A nanobody against ribosomal protein bL21

The starting design was a 120-residue nanobody (VHH) modelled against the strands and adjoining loops of large ribosomal subunit protein bL21 from Leptospira interrogans serogroup Icterohaemorrhagiae serovar Lai.

Starting design: QVQLVESGGGVVQPGRSLRLSCAASGFTDYFNFLGWYRQAPGKQRELVASIDSFVDEINYADSVKGRFTISRDNSKNTMYLQMNSLKPEDTAVYYCATVTERDYRYYAYWGQGTQVTVSS

Target: MYAIISVGNRQYKVTQDQEFLTEKTGKNAGESFDAKVLLFAESNNKVHIGQPELKTARVSLKVLEDVKGDKIHGYVYKRRKNYQKAWGHRQQLQKVKVVSLSAV

The predicted pose of the binder on its target:
């Protein structure tokens, strides 16, 4: 059993209990949400493909923690009042866990 | 951009054979999933046969096991469905579908379908 899901601008092949990093989801740690499903394989004989989305399958993710990504820029070329802001910005990520996958 | 074109459908008597083809253009060599689906009038589309490279398996619906064979021609980017011992219950529009990965994204593509009619 696996699914192809979309979270933010990225797609993931996921299985039960899998953990992965994604962009911020708008949910706090401990909250759950449903991901957009593109493909859902119930079994080897039952693979459902969306056109483009598959609305009859549900993949639930739980936000485990907020994570800061790698620093994107340490400098700017300009003489800048925004230097500290650029220096302190990091990609805002969240660790999520696949808590359930079900077809209809 | 991938495009899928089915061919090989038609009207046949029960017990006869047909071979469906699905030609893919805009591909290299890799499919994560290749499948034949069918939709009979008034029914939902169902998976008939698949080559699933996500899990390295070839699968058939119970209703077609032993009668249908999915295959791929490595040299032509073409998938086939050999349909033997056809029954009236096999009457449907047959669609090929594929899932491929490009630029770290999965894309699903469907053909337009080919009609298979099995009647006395």
């Amino acid at each position: 059993m696996y699914a192809i899901i979309s979270v933010g601008n990225r797609q993931y092949k996921v299985t039960q209990d899998q953990e992965f990093l994604t962009e911020k989801t708008g949910k706090n740690a401990g909250e759950s949400f449903d991901a957009k499903v593109l493909l859902f394989a119930e079994s080897n004989n039952k693979v459902h493909i969306g056109q483009p989305e598959l609305k009859t399958a549900r993949v639930s993710l739980k936000v485990l923690e907020d994570v800061k990504g790698d620093k994107i820029h340490g400098y700017v070329y300009k003489r800048r009042k925004n230097y500290q802001k650029a220096w302190g910005h990091r990609q805002q990520l969240q660790k999520v866990k696949v808590v359930s996958l079900s077809a209809v | 951009q991938v495009q899928l074109v089915e061919s090989g459908g038609g009207v046949v008597q029960p017990g006869r054979s047909l071979r469906l083809s699905c030609a893919a253009s805009g591909f290299t060599d890799y499919f994560n999933f290749l499948g034949w689906y069918r939709q009979a009038p008034g029914k939902q589309r169902e998976l008939v046969a698949s080559i699933d490279s996500f899990v390295d398996e070839i699968n058939y619906a119970d209703s077609v096991k032993g009668r249908f064979t999915i295959s791929r021609d490595n040299s032509k980017n073409t998938m086939y469905l050999q349909m033997n011992s056809l029954k009236p219950e096999d009457t449907a529009v047959y669609y090929c579908a594929t899932v491929t990965e490009r630029d770290y994204r999965y894309y699903a593509y469907w053909g337009q379908g080919t009609q298979v009619t099995v009647s006395s």

Numbering runs sequentially along each chain and follows no antibody scheme. The binder's CDR2 gathered around target Tyr2, with Asp52 hydrogen bonding to it and Phe54 and Val55 resting against it, while Glu57 and Asn59 bonded to target Asn44. Phe33 of CDR1, Val99 of CDR3 and framework residues Tyr37 and Leu47 covered a hydrophobic patch made of target Leu39, Val47 and Ile49. Binder Tyr106 lay on target Ile4, and binder Trp110 on target Gln51.

All structures and outcomes here were computed rather than measured, by predicting each complex and comparing the interfaces. Each round made one or more swaps in the best design so far, called the working design.

1. D52I came out far behind the starting design in the prediction. Binder Asp52 had hydrogen bonded to target Tyr2, which an isoleucine side chain cannot do. Losing that bond was a plausible cause, although the variant could not be placed reliably enough to show new contacts.

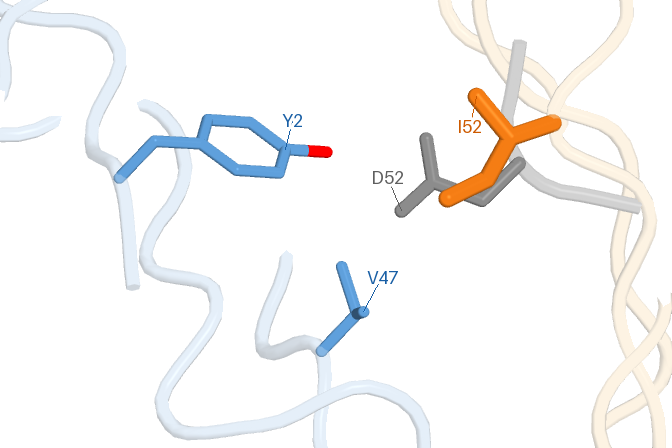
D52I overlaid on the earlier pose near target Tyr2 and Val47, with the old side chain gray, the new one orange and target residues blue. In every panel, a dashed line is a polar contact in that particular model; some don't hold up in repeat predictions, and the text doesn't count them.

2. F33M/E57S/A97F underperformed badly in silico and gave no dependable pose. The swaps removed the ring lying on target Val47 and Ile49, shortened the side chain bonded to target Asn44, and added bulk where binder Ala97 had only grazed target Ile49. Any of these could have been responsible.

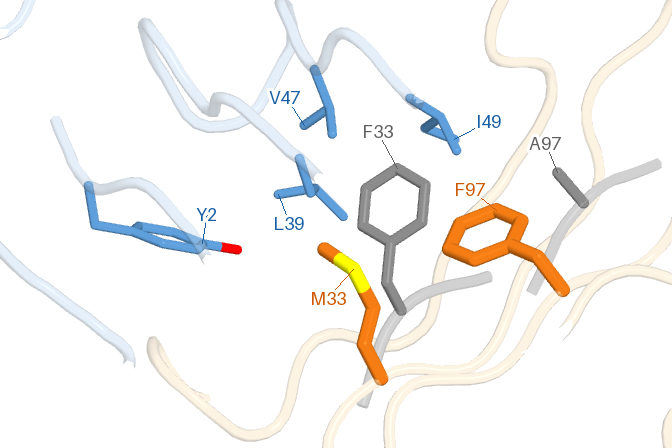
F33M and A97F with target Tyr2, Leu39, Val47 and Ile49.

3. With F33V/Y106L, the modelled interaction got much weaker. Two binder rings went at once, Phe33 from target Val47 and Ile49, and Tyr106 from target Ile4. No convincing complex emerged, and this round could not separate the effects of the two swaps.

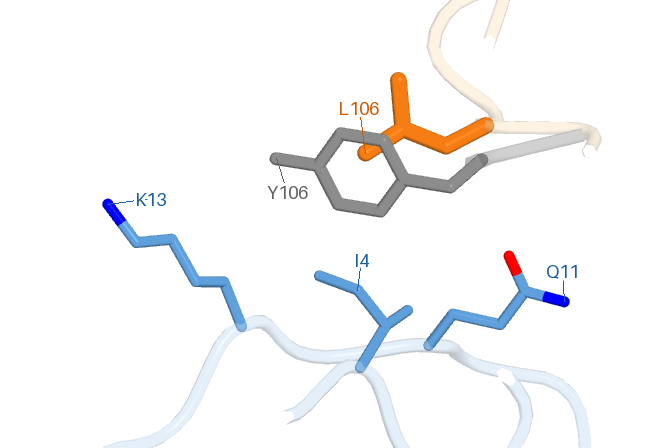
Y106L overlaid on the earlier pose, beside target Ile4, Gln11 and Lys13.

4. V99L/R105Q/A108P came out ahead in the prediction and became the working design. In CDR3, Leu99 touched target Ile4 and Leu39, where valine had touched Leu39 and Ile49. Binder Gln105 hydrogen bonded to the backbone of target Asn9, a residue the arginine had only brushed, and binder Pro108 settled against target Gly50 and Pro52, where alanine had offered little contact. Elsewhere, binder Phe33 gained target Leu39, and binder Trp110 bonded to the target Gly50 backbone. A closer fit of CDR3 probably explained the gain, though no single swap could be credited.

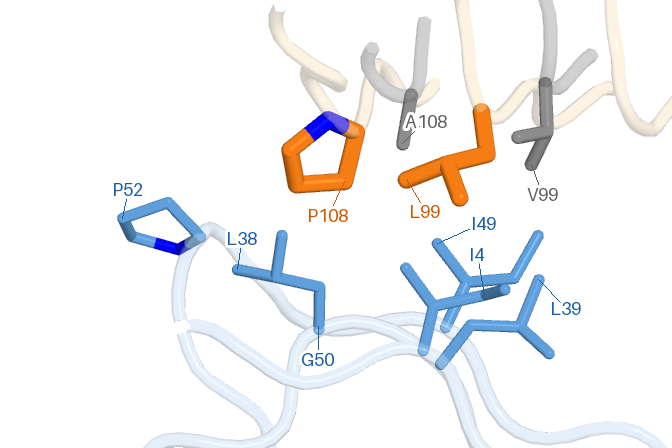
V99L and A108P among target Ile4, Leu39, Ile49, Gly50 and Pro52.

5. A97T/P108L was expected to hurt severely, and the variant found no reliable placement. It replaced the proline seated on target Gly50 and Pro52 and put a branched, polar side chain beside target Ile49. Either a more flexible CDR3 or crowding near the target could have been to blame.

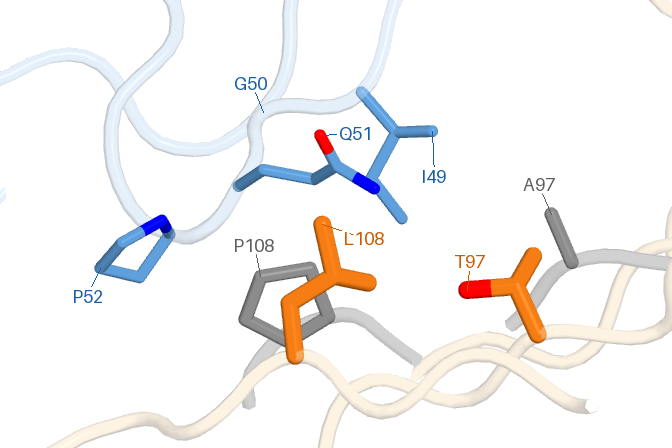
P108L and A97T along target Ile49, Gly50, Gln51 and Pro52.

6. L99T/Y106A fell far behind the working design in the prediction. Binder Leu99 had covered target Ile4 and Leu39, and binder Tyr106 had covered target Ile4 and Gln11. Both replacements offered much less nonpolar surface, a likely cost, but the pose was too uncertain to interpret.

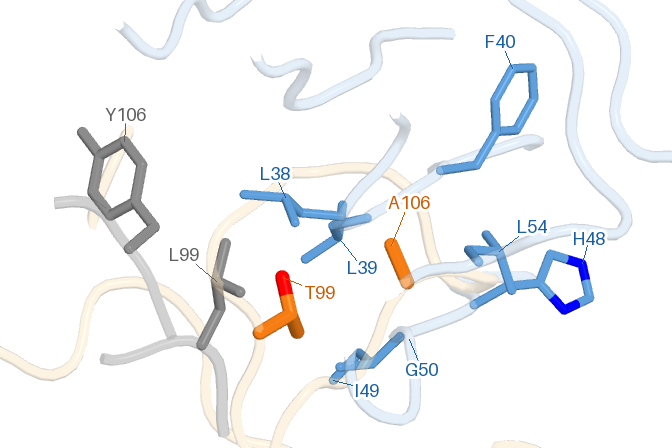
Y106A and L99T overlaid on the earlier pose, with target residues including Leu38, Leu39 and Ile49.

7. The F33V/Y106R variant was expected to be a much weaker binder. It shrank the side chain spanning target Leu39, Val47 and Ile49, and exchanged the ring on target Ile4 and Gln11 for a flexible, charged chain. Arginine seemed a poor partner for isoleucine, but with two swaps and no trustworthy pose, that remained a guess.

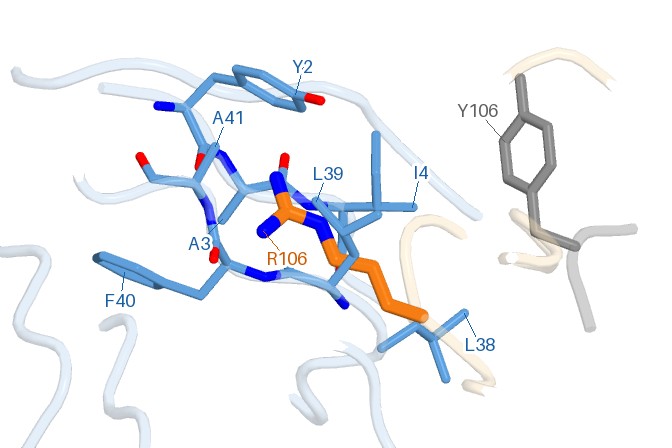
Y106R overlaid on the earlier pose, with target residues including Tyr2, Ile4 and Leu39.

8. F33Y underperformed the working design in silico. The tyrosine touched target Leu39, Val47 and Ile49 just as phenylalanine had, so the contacts did not explain the loss. One possibility was the cost of drawing a hydroxyl out of water and onto a hydrophobic patch.

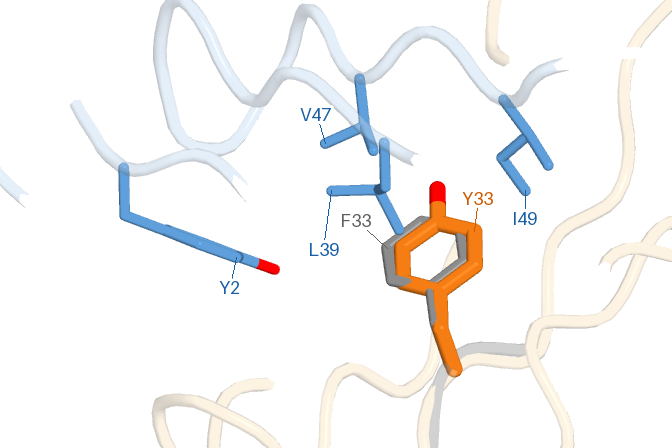
F33Y beside target Tyr2, Leu39, Val47 and Ile49.

9. D52W/T98L made the modelled interaction far weaker and left the binder's position unresolved. Binder Asp52 had both bonded to and leaned on target Tyr2, whereas binder Thr98 scarcely reached target Ile49. Given round 1, the bulky replacement for aspartate was the likelier culprit.

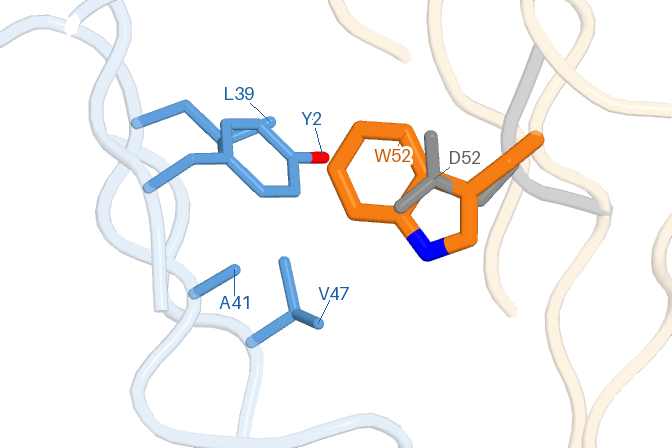
D52W overlaid on the earlier pose, near target Tyr2, Leu39, Ala41 and Val47.

10. Y104E came out about level in the prediction and was not kept. Tyr104 in CDR3 had made no consistent contact, while the glutamate formed a salt bridge with target Arg10. The new pair may have done little more than repay the cost of taking water away from both charges.

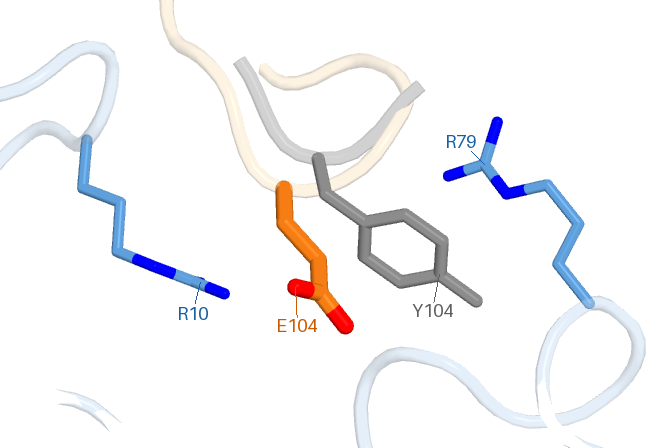
Y104E with target Arg10 and Arg79.

11. P108V was expected to hurt, so proline stayed. The valine kept target Pro52 but traded target Gly50 for Ile49. Binder Ala97 also gained contact with target Ile49, while binder Phe33 lost it. The shape or stiffness of proline may have suited this target loop better than a branched side chain did.

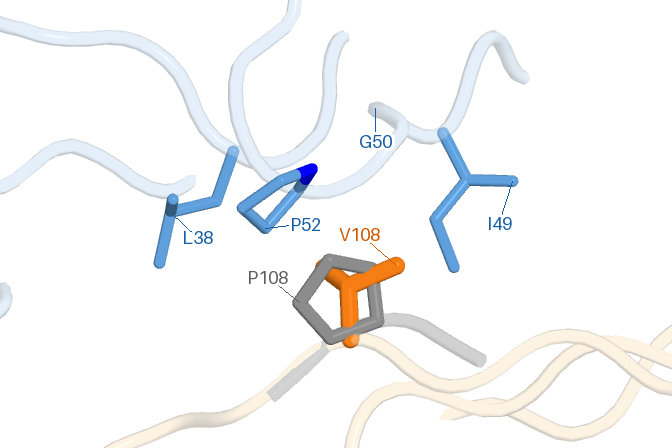
P108V near target Leu38, Ile49, Gly50 and Pro52.

12. D52F/N59H underperformed by a wide margin in silico, with no credible pose. Phenylalanine could not supply the hydrogen bond to target Tyr2, and histidine replaced the asparagine resting on target Asn44. The result fitted a need for binder Asp52, although the second swap may also have contributed.

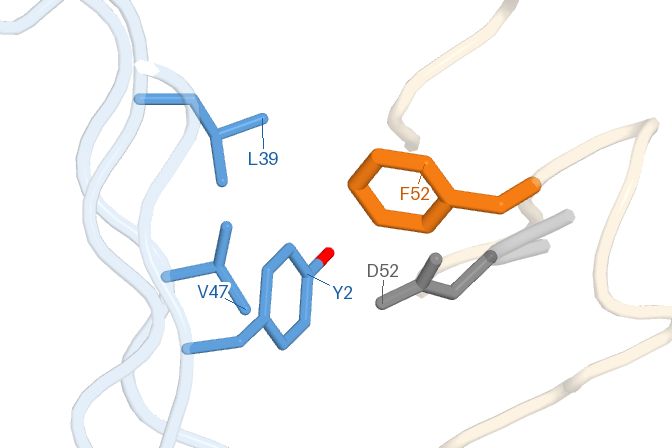
D52F overlaid on the earlier pose, beside target Tyr2, Leu39 and Val47.

13. With E101T/Q105R, the modelled interaction got stronger, and both swaps were carried forward. Binder position 101 in CDR3 had no lasting target contact before or after, and the restored Arg105 bonded to the target Asn9 backbone as glutamine had. These contacts left the gain unexplained. The more positive charge of CDR3, or a change in its preferred shape, might have mattered.

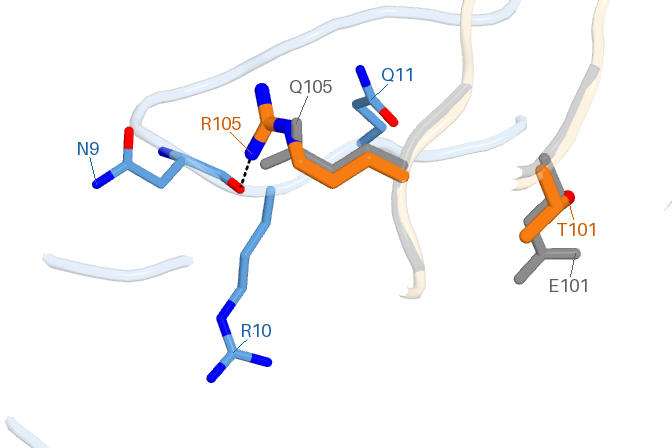
Q105R and E101T with target Asn9, Arg10 and Gln11.

14. F33V outperformed the working design in silico and was kept. Valine held on to target Leu39 and Val47 but no longer reached Ile49, and other contacts shifted. Binder Arg45 gained a hydrogen bond to target Gln51, binder Glu57 met target Asn45, and binder Leu47 moved from target Asn45 and Val47 to Lys46. Binder Phe54 lost its backbone bond to target Lys13. The smaller side chain perhaps let the nanobody seat differently. In hindsight, this cast suspicion on the Tyr106 swaps in rounds 3 and 7, although those were made in different backgrounds.

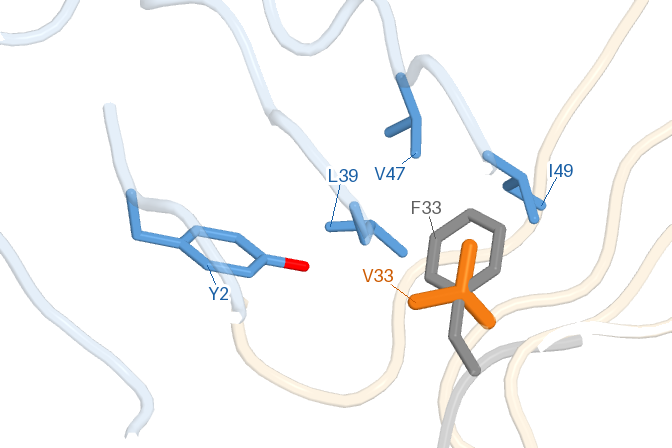
F33V beside target Tyr2, Leu39, Val47 and Ile49.

15. F54E came out far behind in the prediction, and the complex became too uncertain to read. The CDR2 ring had lain across target Tyr2, Ile4 and Lys13. Glutamate might in principle pair with that lysine, but it probably could not replace the broad nonpolar contact with all three residues.

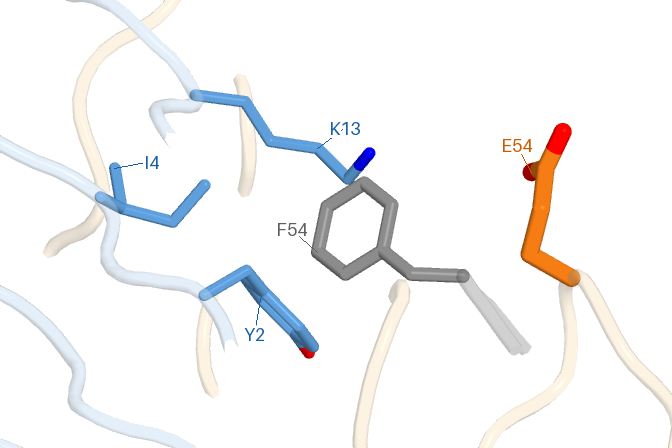
F54E overlaid on the earlier pose, against target Tyr2, Ile4 and Lys13.

16. D52S/F54W/T98N was expected to give a far weaker binder and yielded no well-defined pose. Two of the binder's contacts with target Tyr2 changed together, along with a marginal one near target Ile49. Serine may have been a poor substitute for the carboxylate, or tryptophan too large for the site, but the swaps could not be disentangled.

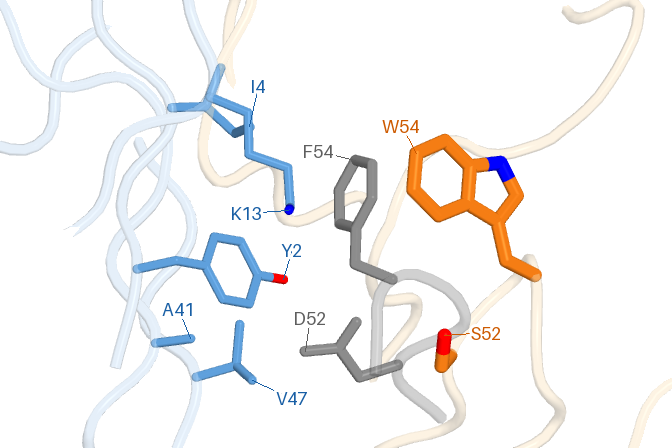
F54W and D52S overlaid on the earlier pose, with target residues including Tyr2, Ile4 and Lys13.

17. L99V weakened the modelled interaction, and leucine was retained. Both side chains touched target Leu39, and binder Pro108 even gained target Leu38, so the contacts gave no clear reason. Leucine's extra length may have filled the space better. This lone reversal suggested that V99L had contributed to the gain in round 4.

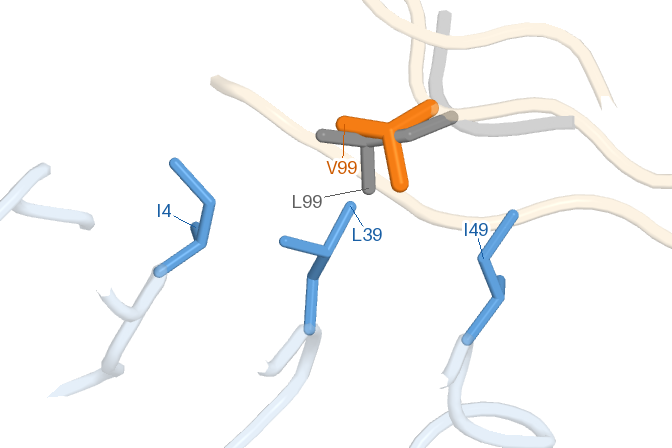
L99V with target Ile4, Leu39 and Ile49.

The best design overall was the one from round 14, which differed from the start by F33V/V99L/E101T/A108P. It came out far ahead of the starting design in the prediction, and its interface was modelled with confidence.

Final design: QVQLVESGGGVVQPGRSLRLSCAASGFTDYFNVLGWYRQAPGKQRELVASIDSFVDEINYADSVKGRFTISRDNSKNTMYLQMNSLKPEDTAVYYCATLTTRDYRYYPYWGQGTQVTVSS

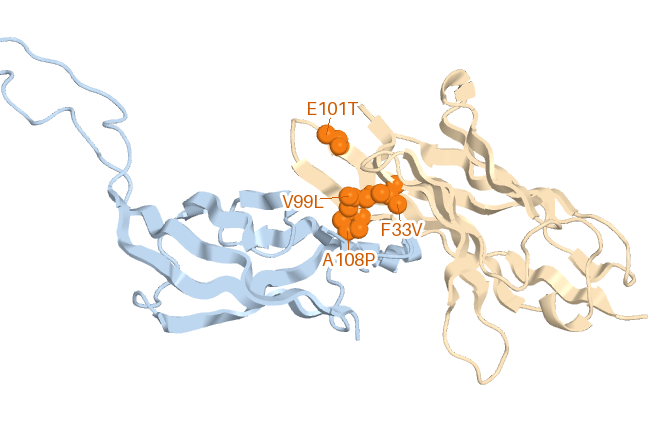
The whole final complex, with the target pale blue, the binder pale orange and the side chains that differ from the start as orange spheres.

Taken together, the predictions favored a binder that covered two largely nonpolar areas on the target's strands. Around target Tyr2, Ile4, Gln11 and Lys13, they favored the rings of binder Phe54 and Tyr106, with binder Asp52 hydrogen bonding to target Tyr2. Every variant that altered one of these three fell far behind, although Tyr106 was never changed alone. Over target Leu39 and Val47, the preference was for aliphatic side chains of matched size: valine over an aromatic ring at binder position 33, and leucine over valine at 99.

Beside these areas, proline at binder position 108 suited the target's Gly50 to Pro52 loop. Framework Tyr37, Arg45 and Trp110, none of them varied, supplied hydrogen bonds along target Val47 to Gln51. Binder Thr101 and Arg105 were favored as a pair. The predictions argued against putting polar or charged groups on the nonpolar contacts, exchanging binder Asp52 for a hydrophobic residue, or counting on an added salt bridge to strengthen the interface.